# Redesigning a minibinder for a DUF4242 domain-containing protein

The target was a DUF4242 domain-containing protein from a Hyphomicrobiales bacterium.

Target sequence: MTHYYVLRFVQTSDGSLVAAEREEKMSGMAAVRSACAYAAQKGGAIAFSQQGDQPSAGAQPCRIIAGLGLLPKDIEHYLAD

Starting binder sequence: SKKILEKIDMILKEKDKAFDKFEKEVDEEAEKGDEEAVDKLLKKFADFMVKVIAIIDKLKEEYKEEN

Predicted starting complex, target first:
Amino acid sequence: MTHYYVLRFVQTSDGSLVAAEREEKMSGMAAVRSACAYAAQKGGAIAFSQQGDQPSAGAQPCRIIAGLGLLPKDIEHYLAD
Amino acid sequence: SKKILEKIDMILKEKDKAFDKFEKEVDEEAEKGDEEAVDKLLKKFADFMVKVIAIIDKLKEEYKEEN
């Protein structure tokens, strides 16, 4: 079963980007819509999917659907275990 | 300036129609188990949404300049 998530990035007072807790969405469409909304608010987000497991469990690799807005350079680190 | 707001409203309505179409197409490919097709459709939807947001942002800026 495929699970869909959005990971939001928020800029701190010193200008660095901090990843928020990933949010599970009911569908890939919902994840993309949510990521677009975060990016429209001058932030950044990644919509992604993962099969079978929770993101924190060291499961199947995440598949990026879209990365939008203000993102760190090495986003794969935020999606890995 | 009223005309700009009407354009924004029309674009949002067209966005909702396109959203329903994308959702139906994604559901059809998912039912077939064609995950590669689902992935491609979701990426197309993301591209569409980015374009819609850009147009809306431009129109909002034009509205501010007139008011």

Every structure and binding outcome here was predicted by computation, and none was measured.

## K43F

We began in the binder's second helix, where Lys43 only grazed the target's Ile64 and Ile65. The change K43F replaced it with an aromatic ring.

This variant was inferior by the score, so the starting design remained the template, meaning the best design so far and the one on which the next changes were made. Phe43 did settle against target Ile65, but the binder's neighbouring Leu42 lost its contact with target Tyr4. The ring may have disturbed more packing than it added.

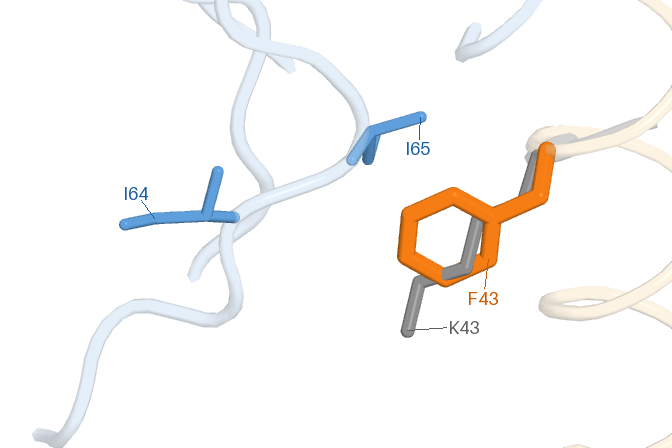
K43F is shown beside target Ile64 and Ile65, with the old side chain in gray, the new one in orange and the target's residues in blue. These views use one predicted model apiece and draw its polar contacts as dashes; the text goes by what most predictions agree on, which may be fewer bonds.

## I53E

Farther along the same helix, Ile53 rested against the target's Cys36. I53E exchanged that hydrophobic side chain for an acid.

Predicted affinity rose, and Glu53 entered the template. Yet the glutamate found no lasting partner on the target, and binder Val50 eased away from target Leu68. The contacts did not explain this gain.

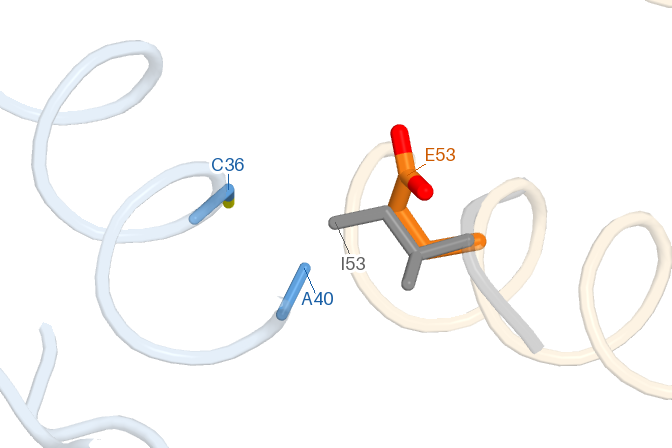
I53E is shown with the target's Cys36 and Ala40.

## F22T, V38L, L42Y and A54K

These changes involved both binder helices. In the first, Phe22 lay against the target's Met29. In the second, Leu42 nestled among target Tyr4, Gly28, Met29 and Ile65, while Val38 brushed target Tyr4 and Ala54 had no consistent contact.

The result was a large predicted loss, and the template stayed as it was. The binder could no longer be placed reliably on the target, leaving us no new contacts to inspect. Disrupted packing around target Met29 was plausible, but no single change could be blamed.

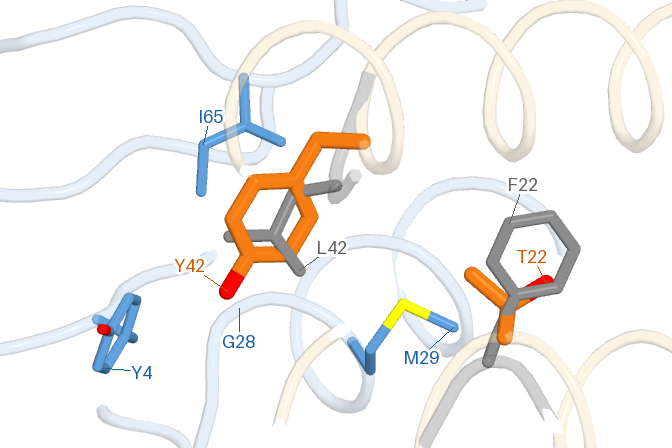
L42Y and F22T appear with target Tyr4, Gly28, Met29 and Ile65.

## F22T and L42Y

What about F22T and L42Y without the other two? Both original residues, Phe22 and Leu42, touched the target's Met29, one from each binder helix.

Predicted affinity again fell steeply, with no dependable model of the complex. This pair was therefore enough to do the damage. A small, polar threonine probably could not cover the methionine as a phenyl ring had, although the tyrosine's part was not separated out.

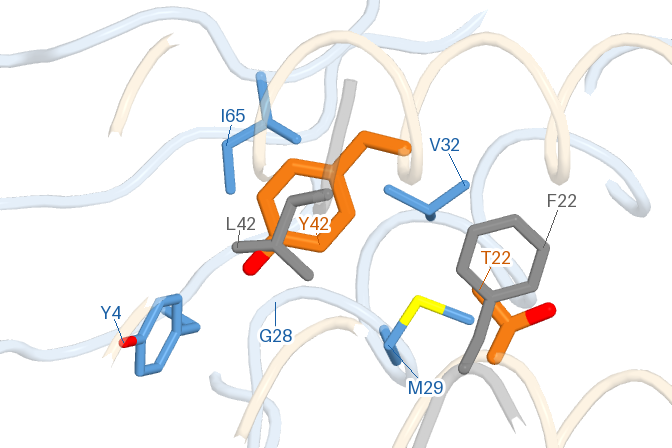
L42Y and F22T are drawn beside target Tyr4, Gly28, Met29, Val32 and Ile65.

## K15I, L42Y, D57N and E62K

Here L42Y came in different company. Leu42 spanned the target's helical Gly28 and Met29 and its strand residues Tyr4 and Ile65. Lys15 in the binder's first helix, and Asp57 and Glu62 in its second, had no regular partners on the target.

This variant was superior by the score, and all four changes were carried forward. Tyr42 kept the leucine's contacts except for Tyr4. Asn57 formed a hydrogen bond to the backbone of target Ala40, Ile15 just reached target Arg33, and Lys62 stayed out of the interface. Elsewhere, binder Asp16 gained a salt bridge to target Arg33, while binder Phe19 and Glu53 came to rest on target Ala30 and Ala40, respectively.

Asparagine can donate a hydrogen bond where a charged aspartate cannot, which may have helped, but the credit belonged to the set. Since tyrosine could be accommodated at position 42, F22T became the likelier cause of the previous two losses.

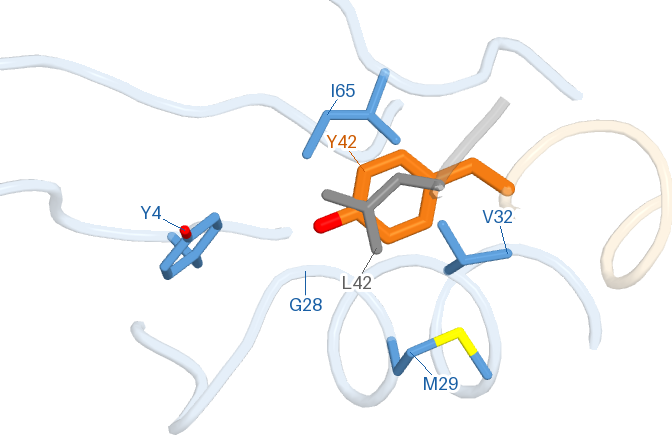
L42Y is shown among target Tyr4, Gly28, Met29, Val32 and Ile65.

## A46G and E53D

Next, two side chains in the binder's second helix were shortened. Ala46 had lightly touched target Val32 and Cys36, and Glu53 had leaned on target Ala40.

Against the new template, this was a large predicted loss, and the binding geometry became uncertain. Glycine tends to destabilize helices, and aspartate has less reach and a lower helix preference than glutamate. Either change could have been responsible.

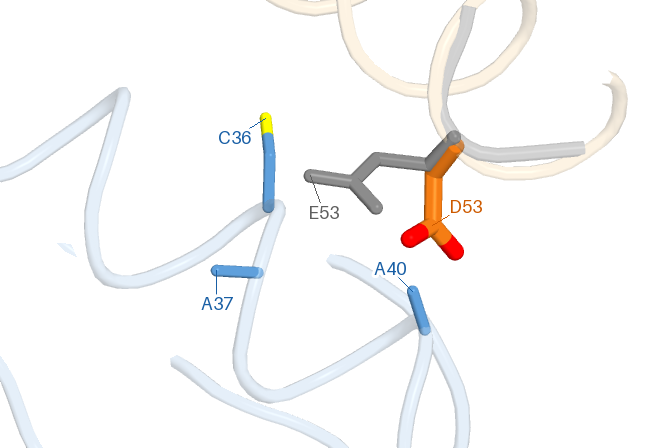
E53D is laid onto the template's pose, near target Cys36, Ala37 and Ala40.

## E23Y and E53D

E53D was then paired with a change in the binder's first helix. Glu23 lay alongside target Met29, while Glu53 met target Ala40 at the other end of the interface.

The variant scored far below the template and yielded no trustworthy bound arrangement. The aspartate was common to this loss and the last, but we could just as well suspect the bulky tyrosine.

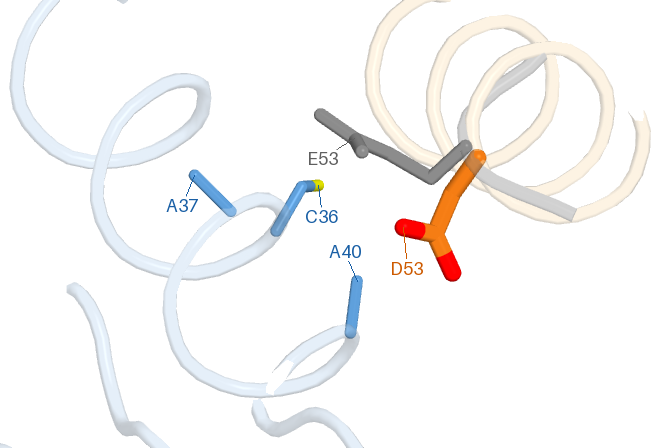
Target Cys36, Ala37 and Ala40 are drawn with E53D, overlaid on the template's pose.

## F19W, E23D, V26I and N57D

Each of these changes swapped a residue for a close relative. In the binder's first helix, Phe19 covered target Met29, Ala30 and Arg33, and Glu23 and Val26 also touched that methionine. In the second, Asn57 made the hydrogen bond to target Ala40.

Predicted affinity fell sharply. Trp19, Asp23 and Ile26 kept their predecessors' partners, but Asp57 lost the hydrogen bond and only skimmed target Ala40 and Gln41. Target Arg33 lost its salt bridge with binder Asp16 and its packing with binder Phe45, and binder Glu53 left target Ala40.

New contacts, from binder Met49 to target Arg33 and from binder Val50 to target Cys36 and Leu68, did not compensate. Perhaps the larger ring shifted the arginine while the missing amide loosened the far end.

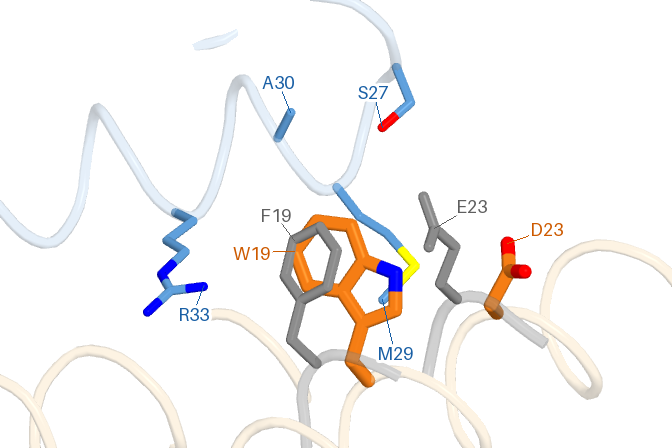
F19W and E23D appear beside target Ser27, Met29, Ala30 and Arg33.

## E23M

This change stood alone. The binder's Glu23, which lay against target Met29, became a methionine, similarly long but uncharged and hydrophobic.

A large predicted loss followed, and no convincing complex emerged. We could assign this one to position 23. Being next to a methionine apparently did not make it a good place for a greasy side chain, perhaps because it lay at the water-exposed rim of the interface.

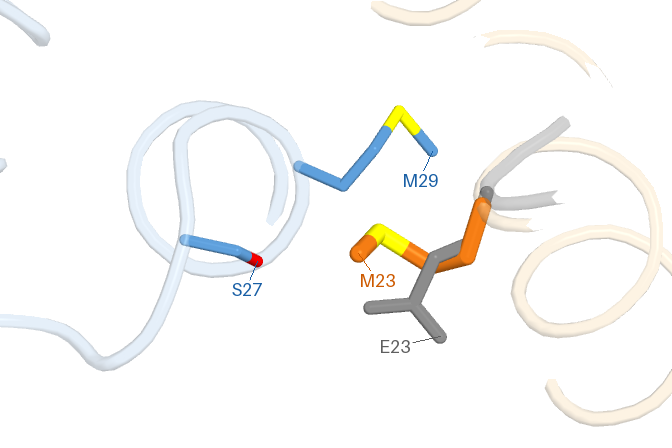
E23M is superimposed on the template's pose, with target Ser27 and Met29.

## V26N and A46F

Val26, in the binder's first helix, touched target Met29 and became a polar asparagine. Ala46, in the second, had only slight contact with target Val32 and Cys36 and grew into a phenylalanine.

By the score, the pair was far inferior. Asn26 no longer held on to the target, while Phe46 reached target Ala66 and Leu68. That new packing may have been a poor trade for uncovering Met29, or the ring may have been too large to let the helix sit well.

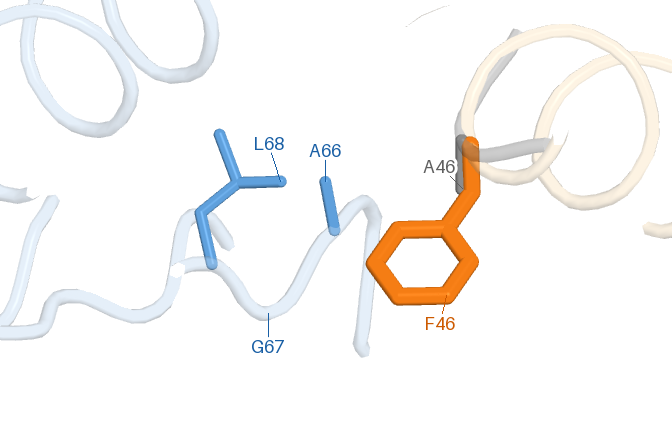
A46F is shown with target Ala66, Gly67 and Leu68, with the old binder laid onto the new pose.

## E23Y

E23Y now returned by itself, placing a ring where binder Glu23 had met target Met29 and leaving Glu53 intact.

Predicted affinity dropped a long way, and the binder's placement was unresolved. As with methionine, a large, mostly nonpolar group seemed unsuited to this position. Because the tyrosine sufficed for a loss, its earlier pairing with E53D told us little about the aspartate.

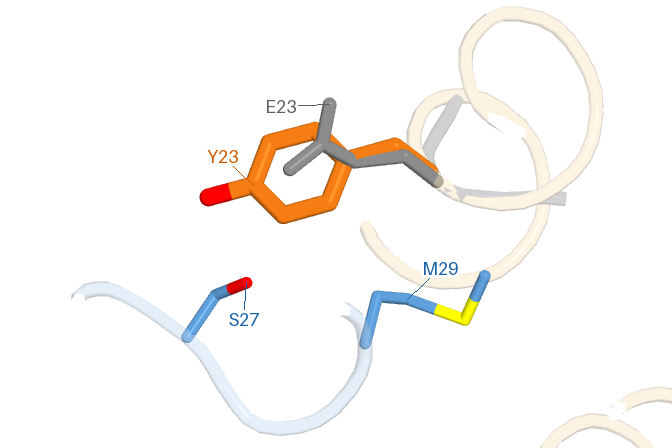
E23Y is overlaid on the template's pose beside target Ser27 and Met29.

## E23I and N57A

In this variant, isoleucine replaced binder Glu23 next to target Met29. Alanine replaced binder Asn57, the hydrogen-bond partner of the target's Ala40 backbone.

The template was far superior by the score, and the variant had no reliable bound structure. Isoleucine fitted the pattern of hydrophobic residues faring badly at position 23. However, alanine's side chain cannot form a hydrogen bond, so both changes may have contributed.

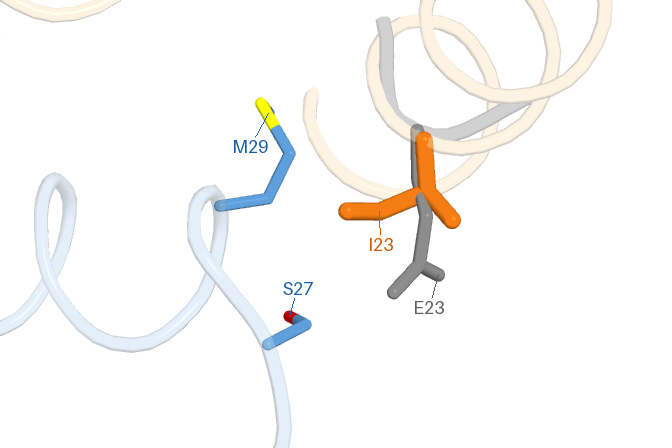
Target Ser27 and Met29 are shown with E23I, placed on the template's pose.

## E53Q

Binder Glu53 rested on target Ala40. E53Q preserved nearly the same shape while removing the negative charge.

That small difference brought a large predicted loss and left the complex poorly defined. The charge seemed to matter, although the glutamate had shown no salt bridge to the target, and its contacts offered no clear reason.

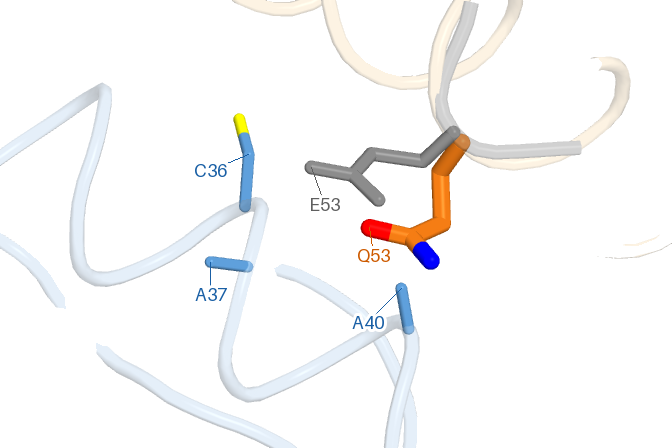
E53Q is laid onto the template's pose with target Cys36, Ala37 and Ala40.

## A46Y

We then returned to Ala46 in the binder's second helix, whose methyl group just reached target Val32 and Cys36. This time it became tyrosine, with no accompanying change.

Predicted affinity fell heavily, and no binding mode could be trusted. The likely reading was crowding, consistent with the variant that carried Phe46. A light contact need not mean there is room for a ring.

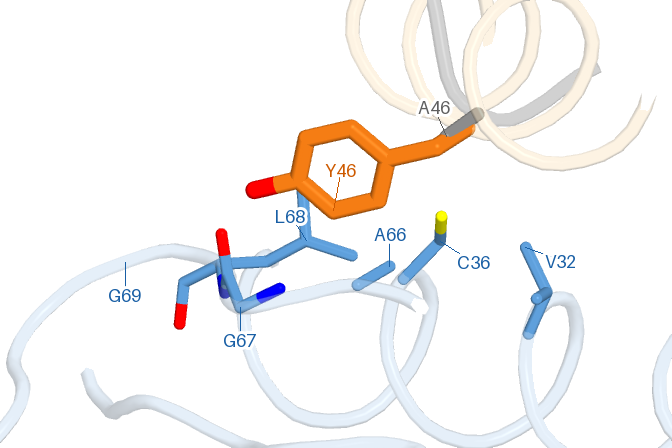
A46Y is superimposed on the template's pose among target Val32, Cys36, Ala66, Gly67, Leu68 and Gly69.

## E53S and N57R

These binder positions lay one helical turn apart and shared the target's Ala40. Glu53 pressed against it, and Asn57 bonded to its backbone.

The variant was inferior by the score. Arg57 preserved the backbone hydrogen bond, as another donor might, but the short Ser53 scarcely reached the alanine. Losing the glutamate was a plausible cost. Why this pair suffered less than E53Q alone remained unclear.

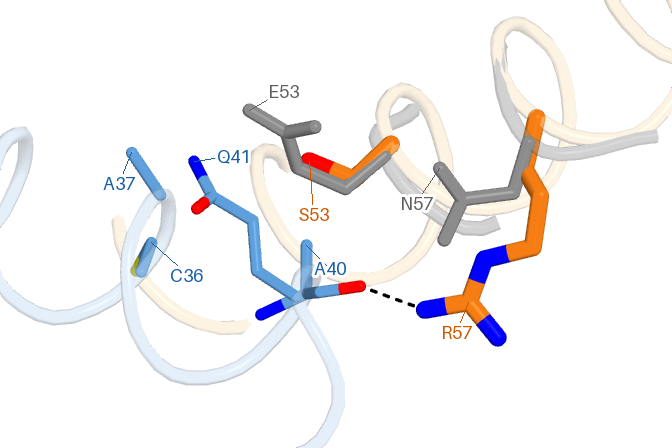
E53S and N57R are drawn with target Cys36, Ala37, Ala40 and Gln41.

## F19N and F22W

Two rings in the binder's first helix changed together. Phe19 had spread across target Met29, Ala30 and Arg33, and Phe22 had flanked the same methionine.

The outcome was a predicted loss. Asn19 still touched target Met29 and made a hydrogen bond to target Arg33, but Trp22, despite its size, hardly met the methionine. Binder Met49 gained contact with the arginine, while binder Val26 let go of Met29, and binder Glu53 and Asn57 lost their interactions with target Ala40. The two phenylalanines probably helped to seat the binder as a whole.

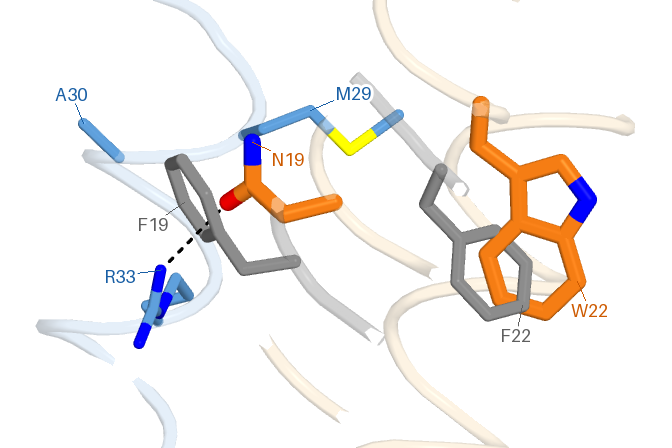
F19N and F22W are shown beside target Met29, Ala30 and Arg33.

## F19Y, Y42W, M49S and V50T

Two binder rings grew here: Phe19, which touched target Met29, Ala30 and Arg33, and Tyr42, which touched target Gly28, Met29 and Ile65. Two residues in the second helix also turned polar: Met49, against target Cys36, and Val50, in faint contact with target Leu68.

This combination was far inferior by the score, with no credible complex to examine. Crowding by tryptophan or the loss of hydrophobic cover over Cys36 could have contributed, but the four effects could not be separated.

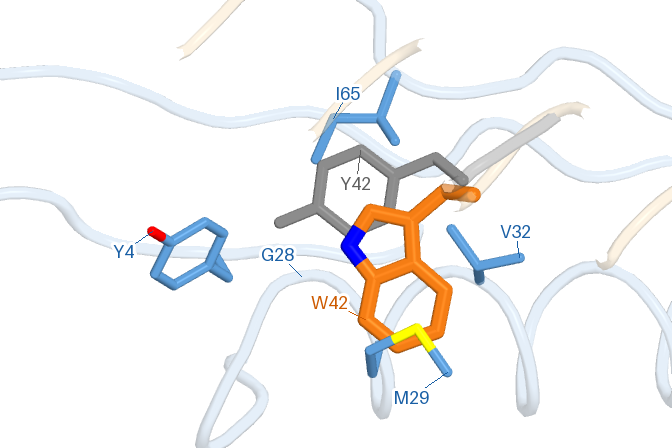
Y42W is overlaid on the template's pose with target Tyr4, Gly28, Met29, Val32 and Ile65.

## L12E and E23S

Both of these changes fell in the binder's first helix. Leu12 had no persistent contact with the target, and Glu23 lay against target Met29.

Predicted affinity rose, and both changes joined the template. Glu12 also lacked a steady partner, and Ser23 only brushed the methionine, so new contacts did not account for the gain. A small polar residue may have suited the rim, or moving a negative charge along the helix may have helped. Neither change was tested alone.

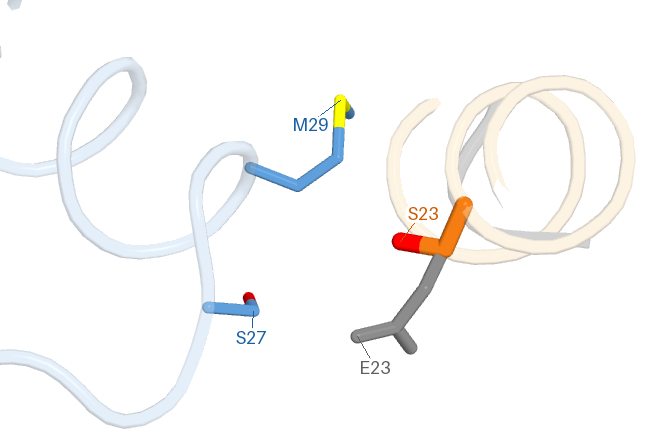
E23S appears with target Ser27 and Met29.

## What the predictions favored

That last variant was the best overall, far superior to the starting design by the score. It carried I53E, then K15I, L42Y, D57N and E62K, and finally L12E and E23S.

Final binder sequence: SKKILEKIDMIEKEIDKAFDKFSKEVDEEAEKGDEEAVDKLYKKFADFMVKVEAIINKLKEKYKEEN

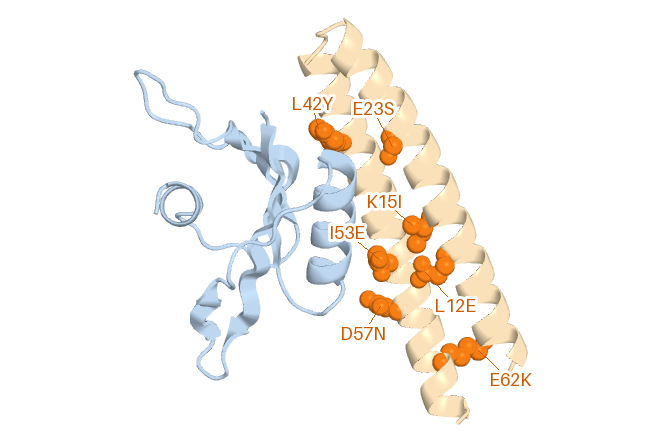
The whole final complex is shown with the target in pale blue, the binder in pale orange and the side chains that differ from the start as orange spheres.

So what did this target want? The predictions favored a hydrophobic enclosure around its Met29, built from binder Phe19, Phe22, Val26, Tyr42 and Phe45, with binder Met49 extending the surface onto target Cys36. Polar interactions bordered that patch. The binder's acidic Asp16 and Asp39 paired with target Arg33 and Arg63, respectively, although, like Phe45, they were never varied. Near target Ala40, the preferred binder residues were glutamate at position 53 and a hydrogen-bond donor such as asparagine at 57.

The predictions also favored keeping alanine at binder position 46 and a polar serine or glutamate at 23. They argued against a ring at 43 or 46, hydrophobic bulk at 23 and removing the charge at 53. Less directly, because those changes came in groups, they discouraged small polar replacements at 19, 22, 26 and 49, where the binder covered the target's Met29 and Cys36.